Mutants of a minibinder against large ribosomal subunit protein bL21

The target is large ribosomal subunit protein bL21 from the Patescibacteria group.

Target sequence: MAFAIIETGGKQYRVKEGDSITIEKLAGDAKEGDAVTFDKVLVLDDGKETKIGTPYLDGVKIEAVFQKTGKGKKVTVIRFRAKSRYHKKKGHRQPYSKVSISKVA

Starting binder sequence: DPRLRNLDIGIFLIRDKEGPYYQVNGLVEFEGRRYFAFVRITLLPDGRARIGIFLIEMDSEEQRLYETEIPMSAEDVTPERILELILEAFEQ

Computed backbone of the complex, before any changes:
């Protein structure tokens, strides 16, 4: 079965046709059913050969369908500034997008 | 380390709107198994680097994520240093 490794939002995901994946929130105001294309493809394995990008495979795109945007578990971000003893504590929920992979190879 | 072999590693400096980083794409062998290795190295102003390592075994669904922050400068971004970091990820 064919698979790919994509990069989106600075993170990598192993995907195959039919997968539903949760990724870093996509830019903009996408709606359920919108087409999504991933063009930063690190690996494509079509069941016969494996191709590794340098750093990305030219001319390879992975198609997906947008499902939803959401917010994950709340996290606390703490920062320290070196020479001032100042720090900030903020509550933060990680926004995410969920997409369904429609075609890989 | 004899457990880890470099089969194919490329190091790429990428400059995008969120700032520059090094992307490493590779194929390594660890203890007789082959893995895709992806390393991202972001150099920080204070002489440190943020390191993210993603390892995916070719013949299974096994994958590992390793993140760390260490003293590191541009001169340290070498195949030898990157293999050391990949070995650390396997040792987690």
């Amino acid at each position: 079965m064919a698979f790919a490794i994509i990069e989106t939002g600075g993170k990598q995901y192993r995907v195959k046709e039919g997968d539903s994946i949760t990724i870093e929130k996509l830019a903009g105001d996408a709606k359920e059913g919108d087409a999504v294309t991933f063009d930063k493809v690190l690996v494509l394995d079509d069941g016969k050969e494996t191709k590794i990008g340098t750093p990305y495979l030219d001319g390879v795109k992975i198609e997906a369908v947008f499902q939803k945007t959401g917010k994950g578990k709340k996290v606390t971000v703490i920062r320290f500034r070196a020479k001032s003893r100042y720090h900030k504590k903020k509550g933060h929920r990680q926004p995410y997008s969920k997409v369904s992979i429609s075609k890989v190879a | 380390d004899p457990r880890l072999r470099n089969l194919d590693i490329g190091i790429f400096l990428i400059r995008d709107k969120e700032g520059p980083y090094y992307q490493v794409n590779g194929l390594v062998e660890f203890e007789g198994r082959r893995y895709f290795a992806f390393v991202r190295i972001t150099l920080l102003p204070d002489g440190r680097a943020r390191i993210g390592i993603f390892l995916i075994e070719m013949d299974s669904e096994e994958q590992r994520l390793y993140e760390t922050e260490i003293p590191m400068s541009a001169e340290d971004v070498t195949p030898e240093r990157i293999l050391e970091l990949i070995l650390e990820a396997f040792e987690q």

All structures and effects on binding are computed predictions, and none has been measured.

(1) The E61H mutant is expected to bind about as well as the starting design, which remains the current lead. The mutation replaces an acidic side chain in a binder loop with a largely neutral one. Neither design can be placed reliably on the target, so there are no contacts to compare.

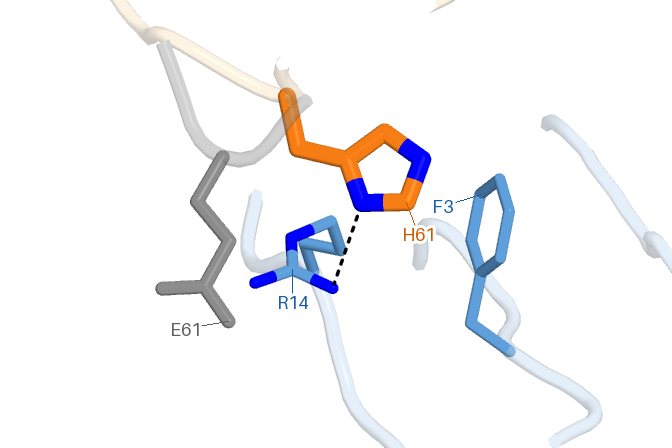
E61H near target Phe3 and Arg14, with the old side chain in gray, the new one in orange and target residues in blue. Throughout, dashed lines are the polar contacts of just the one model drawn; the description keeps to bonds found in a majority of the models.

(2) F54N gives a far better predicted binder and becomes the current lead. The binder now takes up a defined position, with Asn54, on its fourth strand, hydrogen bonding to target Gln12. A compact amide probably suits this polar neighbor better than a bulky ring with no group to pair with it.

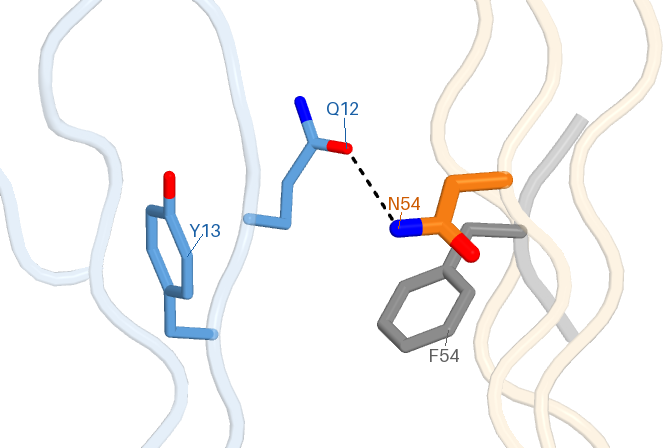
F54N beside target Gln12 and Tyr13.

(3) With N54Y, the mutant is expected to be a much weaker binder than the current lead, and Asn54 is kept. The defined binding mode disappears, along with the hydrogen bond to target Gln12. Tyrosine fares poorly despite its hydroxyl, as phenylalanine does, which suggests that the site lacks room for an aromatic ring.

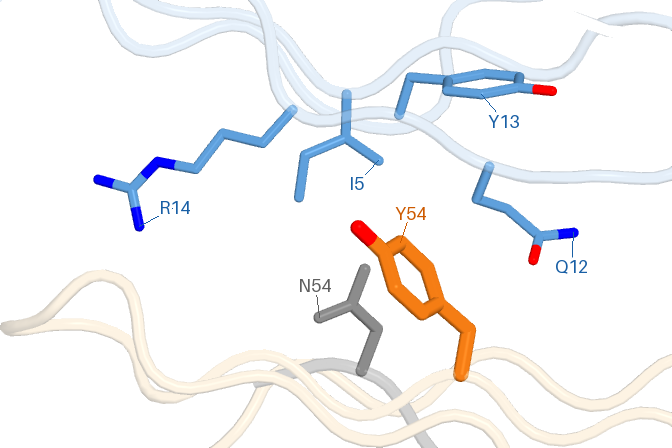
N54Y among target Ile5, Gln12, Tyr13 and Arg14.

(4) F36Y is a far poorer predicted binder and is not retained. On the binder's third strand, either ring rests against target Phe3, Ile5, Val43, Thr50 and Ile52, although binder Met58 loses contact with target Thr50 in the mutant. With the packing so similar, the likely cost is burying a hydroxyl in a mostly hydrophobic patch.

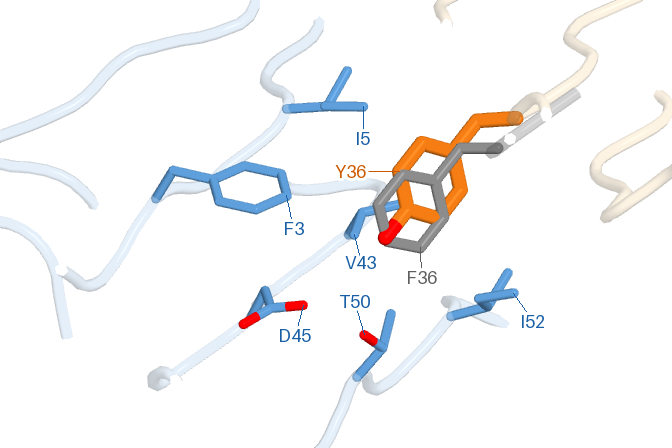
F36Y with target Phe3, Ile5, Val43, Asp45, Thr50 and Ile52.

(5) The F38Y mutant is expected to be a stronger binder and takes over as the current lead. Binder Phe38, on the third strand, lies against target Ile5, Gln12, Leu42 and Val43, whereas Tyr38 lies against Glu7, Gln12 and Leu42 and hydrogen bonds to Glu7. This hydroxyl finds a polar partner, which may explain why it is favored. Binder Gln23 also gains a hydrogen bond to target Tyr56, and binder Arg34 a salt bridge to target Asp45. Binder Phe36 trades target Phe3 and Thr50 for Leu42, and binder Met58 leaves Thr50 too.

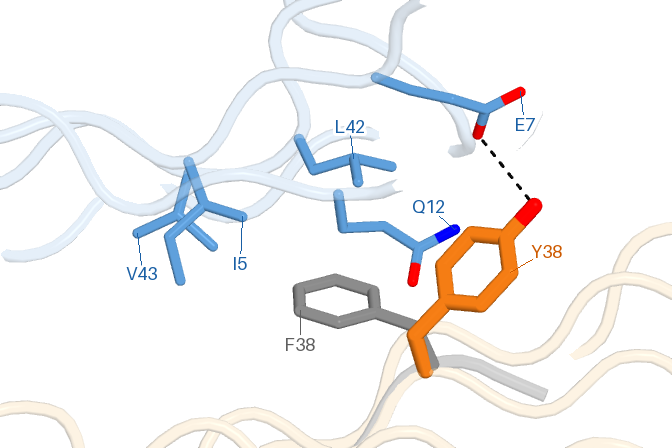
F38Y with target Ile5, Glu7, Gln12, Leu42 and Val43.

(6) R34Y+E61W yields a much poorer predicted binder, and both mutations are dropped. Binder Arg34, on the third strand, forms a salt bridge with target Asp45, and binder Glu61 does so with target Arg14 and Lys16. In their place, Tyr34 makes no lasting contact and Trp61 leans on target Phe3 and Arg14. Binder Ile56 and Met58 also lose contacts. Removing complementary charges is a plausible cause, but the two mutations cannot be judged separately.

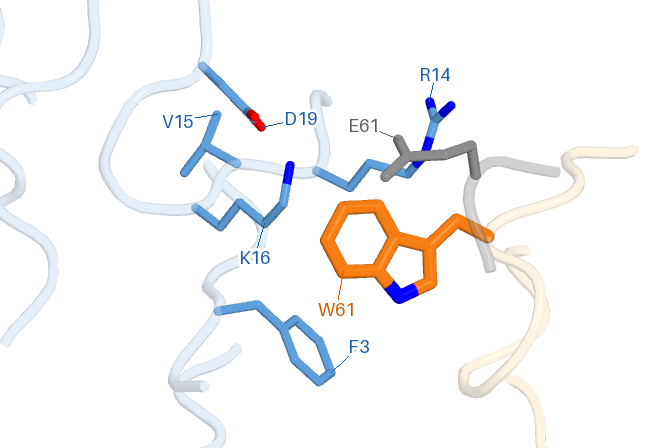
E61W near target Phe3, Arg14, Val15, Lys16 and Asp19.

(7) A far weaker binder is expected from F36W, so Phe36 stays. Tryptophan keeps target Ile5, Leu42 and Val43 and reaches Gln12, but cedes target Ile52 to binder Leu27. Three polar links disappear: binder Asn25 to the backbone of target Pro55, binder Arg34 to target Asp45, and binder Tyr38 to target Glu7. The larger ring seems to disturb the fit around it.

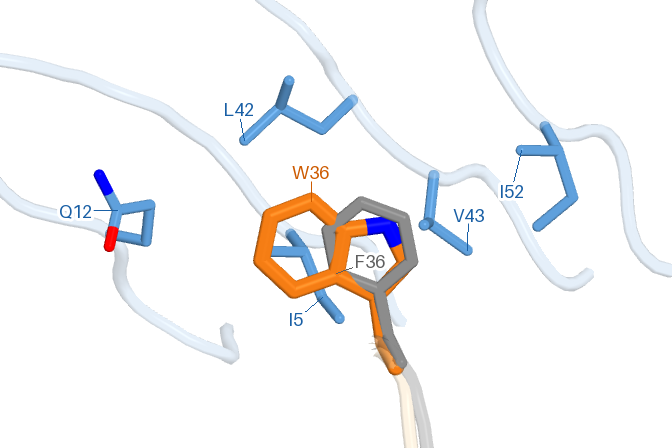
F36W among target Ile5, Gln12, Leu42, Val43 and Ile52.

(8) The double mutant F12L+Y38T is a much poorer predicted binder and is set aside. In the current lead, Phe12 on the first strand covers target Thr54 and Pro55, while binder Tyr38 bonds to target Glu7. The mutant has no dependable placement. Its shorter side chains may fail to reach these partners, though the share of each is unknown.

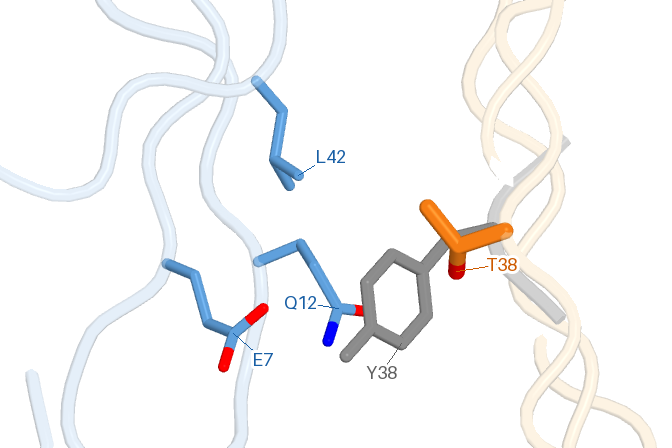
Y38T, overlaid on the current lead's pose, near target Glu7, Gln12 and Leu42.

(9) S60A leaves predicted binding essentially unchanged, and the current lead stands. Ser60, in a binder loop, has a backbone hydrogen bond with target Arg14, whereas Ala60 only grazes that residue. Neither this bond nor the serine hydroxyl appears to contribute much.

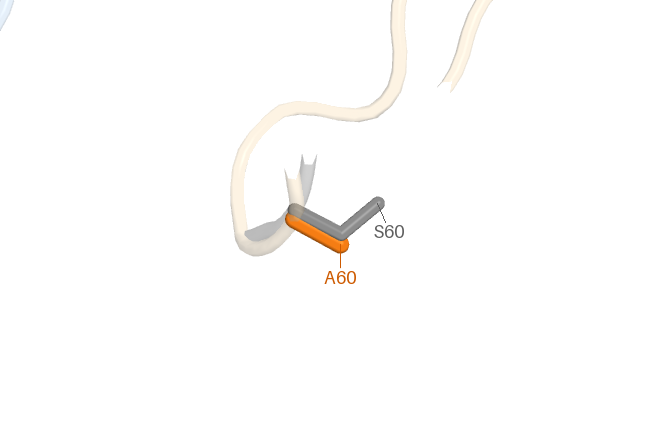
S60A, with no target residue near enough to be drawn.

(10) I56V+D59G is expected to be a far weaker binder and is not carried forward. Binder Ile56, on the fourth strand, sits against target Ile5 and Arg14, while Asp59, in the following loop, only brushes Arg14. The mutant finds no settled position. Reduced packing from valine or a looser loop from glycine could be responsible.

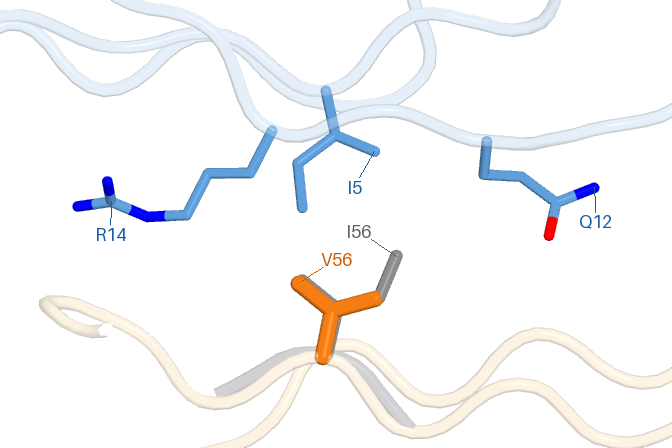
I56V, superimposed on the current lead's pose, with target Ile5, Gln12 and Arg14.

(11) The S60E mutant is a predicted binder on a par with the current lead, which keeps Ser60. The backbone hydrogen bond to target Arg14 gives way to a marginal contact, and binder Glu61 loses its salt bridge to the same arginine. That salt bridge, taken alone, therefore seems dispensable.

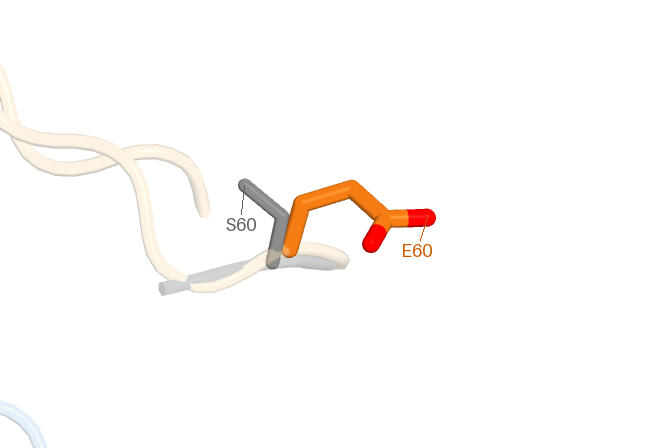
S60E, with no target residue within drawing distance.

(12) F12T makes a much poorer predicted binder and is rejected. Threonine scarcely reaches target Thr54 and Pro55, which the phenylalanine covers. Target Ile52 passes from binder Phe36 to binder Leu27, and binder Glu61 loses its salt bridge to target Arg14. Aromatic faces stack well on proline, and a small polar side chain probably cannot replace that surface.

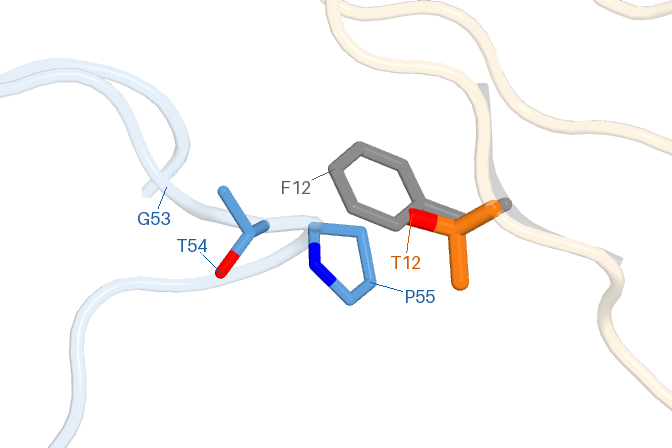
F12T beside target Gly53, Thr54 and Pro55.

(13) For Y38A+E57I, the expectation is a far weaker binder, and neither mutation is kept. Binder Ala38 touches target Gln12 but lacks the tyrosine's contacts with Glu7 and Leu42. Salt bridges from binder Arg40 to target Glu7 and from binder Glu61 to target Arg14 also vanish. Binder position 57, on the fourth strand, only skims target Arg14 in either form. The contacts thus point toward the missing tyrosine, although its effect is not isolated.

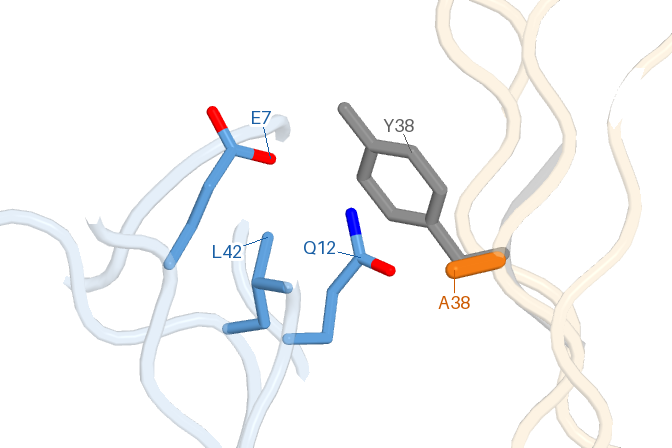
Y38A with target Glu7, Gln12 and Leu42.

(14) M58R is a far poorer predicted binder, so the current lead retains Met58. In this binder loop, arginine preserves the backbone hydrogen bond to target Arg14 but exchanges packing against target Phe3 for a salt bridge to Asp45 and a hydrogen bond to Thr50. Meanwhile, binder Arg34 loses target Asp45, binder Gln23 loses target Tyr56, and packing shifts at binder Asn25 and Phe36. The new arginine may compete with Arg34, so that its polar contacts come at the expense of existing ones.

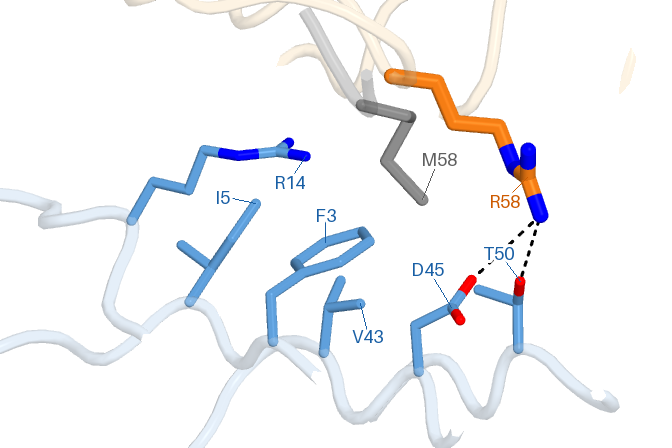
M58R among target Phe3, Ile5, Arg14, Val43, Asp45 and Thr50.

(15) The F12V+R40E mutant is expected to be a much weaker binder and is discarded. It has no reliable binding mode, whereas the current lead sets Phe12 on target Thr54 and Pro55 and pairs its third-strand Arg40 with target Glu7. Valine offers less surface and glutamate could repel Glu7, so either mutation may contribute.

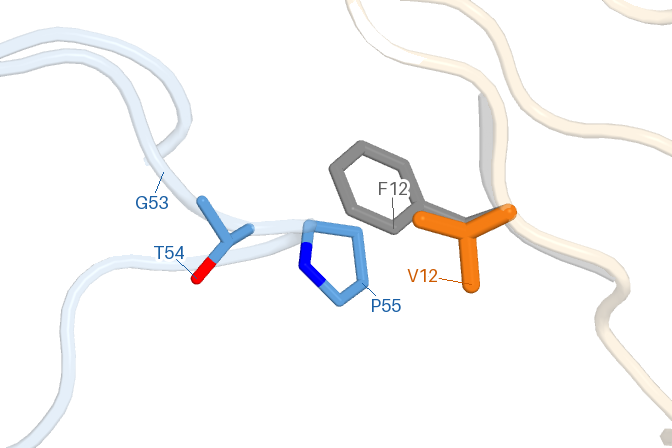
F12V, laid onto the current lead's pose, near target Gly53, Thr54 and Pro55.

(16) R34E+I56E produces a far poorer predicted binder, leaving the current lead in place. The mutant cannot be positioned with confidence. Glutamate replaces both binder Arg34, the partner of target Asp45, and binder Ile56, which rests on target Ile5 and Arg14. Repulsion at the first site and burial of a charge at the second are both plausible, but are not tested apart.

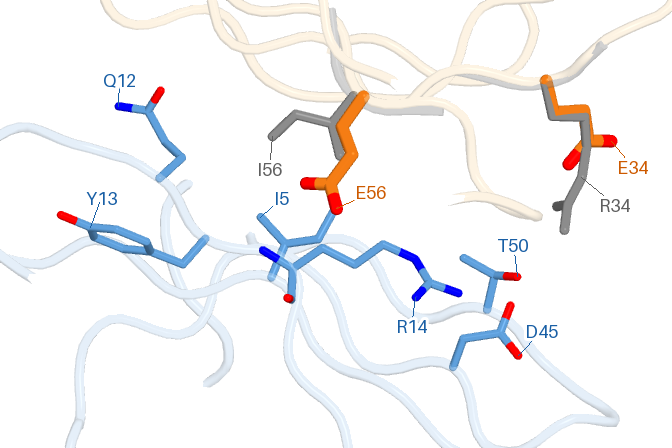
R34E+I56E, overlaid on the current lead's pose, with target Ile5, Gln12, Tyr13, Arg14, Asp45 and Thr50.

(17) I14M+E57S is a better predicted binder and becomes the current lead. On the binder's first strand, Met14 packs against target Pro55, which isoleucine hardly reaches. Binder Ser57 turns a glancing contact with target Arg14 into a backbone hydrogen bond. Binder Ser60 loses its own bond to that arginine, and binder Arg40 its salt bridge to target Glu7. Methionine's longer reach and the new bond may each help, but neither can be credited alone.

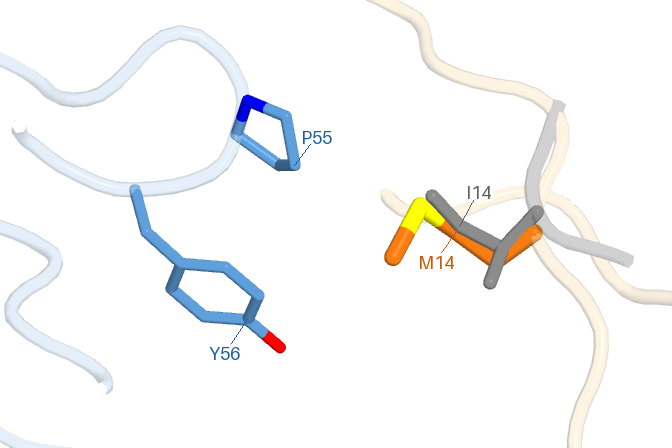
I14M beside target Pro55 and Tyr56.

The best design overall carries I14M+F38Y+F54N+E57S. It is a far better predicted binder than the starting design, and its interface is modelled with confidence.

Final binder sequence: DPRLRNLDIGIFLMRDKEGPYYQVNGLVEFEGRRYFAYVRITLLPDGRARIGINLISMDSEEQRLYETEIPMSAEDVTPERILELILEAFEQ

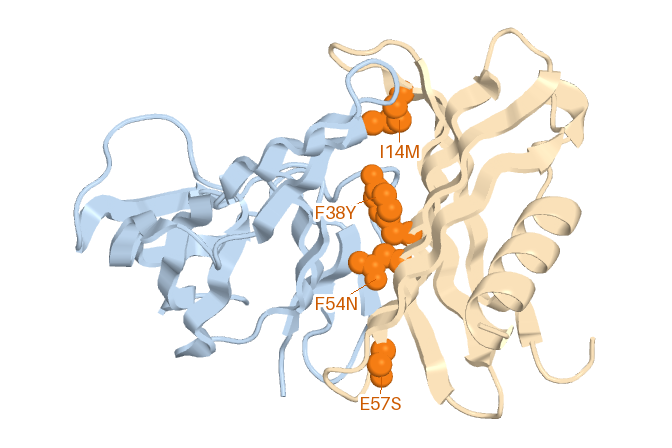
The final complex, with the target in pale blue, the binder in pale orange and the side chains that differ from the start as orange spheres.

The predictions favor a closely fitted hydrophobic center bordered by matched polar groups. At the center, binder Phe36 meets target Ile5, Leu42, Val43 and Ile52, supported by binder Ile56 on target Ile5 and Arg14 and binder Met58 on target Phe3. Alongside, a small amide at binder position 54 pairs with target Gln12, and a tyrosine at position 38 reaches target Glu7.

The target loop from Gly53 to Tyr56 favors an aromatic ring at binder position 12, accommodates binder Met14, and hydrogen bonds with binder Gln23 and Asn25. Target Arg14 is held by backbone hydrogen bonds involving binder Ser57 and Met58, while binder Glu61 complements target Arg14 and Lys16. Binder position 60 tolerates both substitutions tried.

On the binder, the predictions disfavor aromatic rings at position 54, a hydroxyl or larger ring at 36, a small side chain at 12 and arginine at 58. On the less direct evidence of double mutants, they also disfavor shrinking Tyr38, shortening or charging Ile56, and placing acidic residues opposite target Glu7 or Asp45.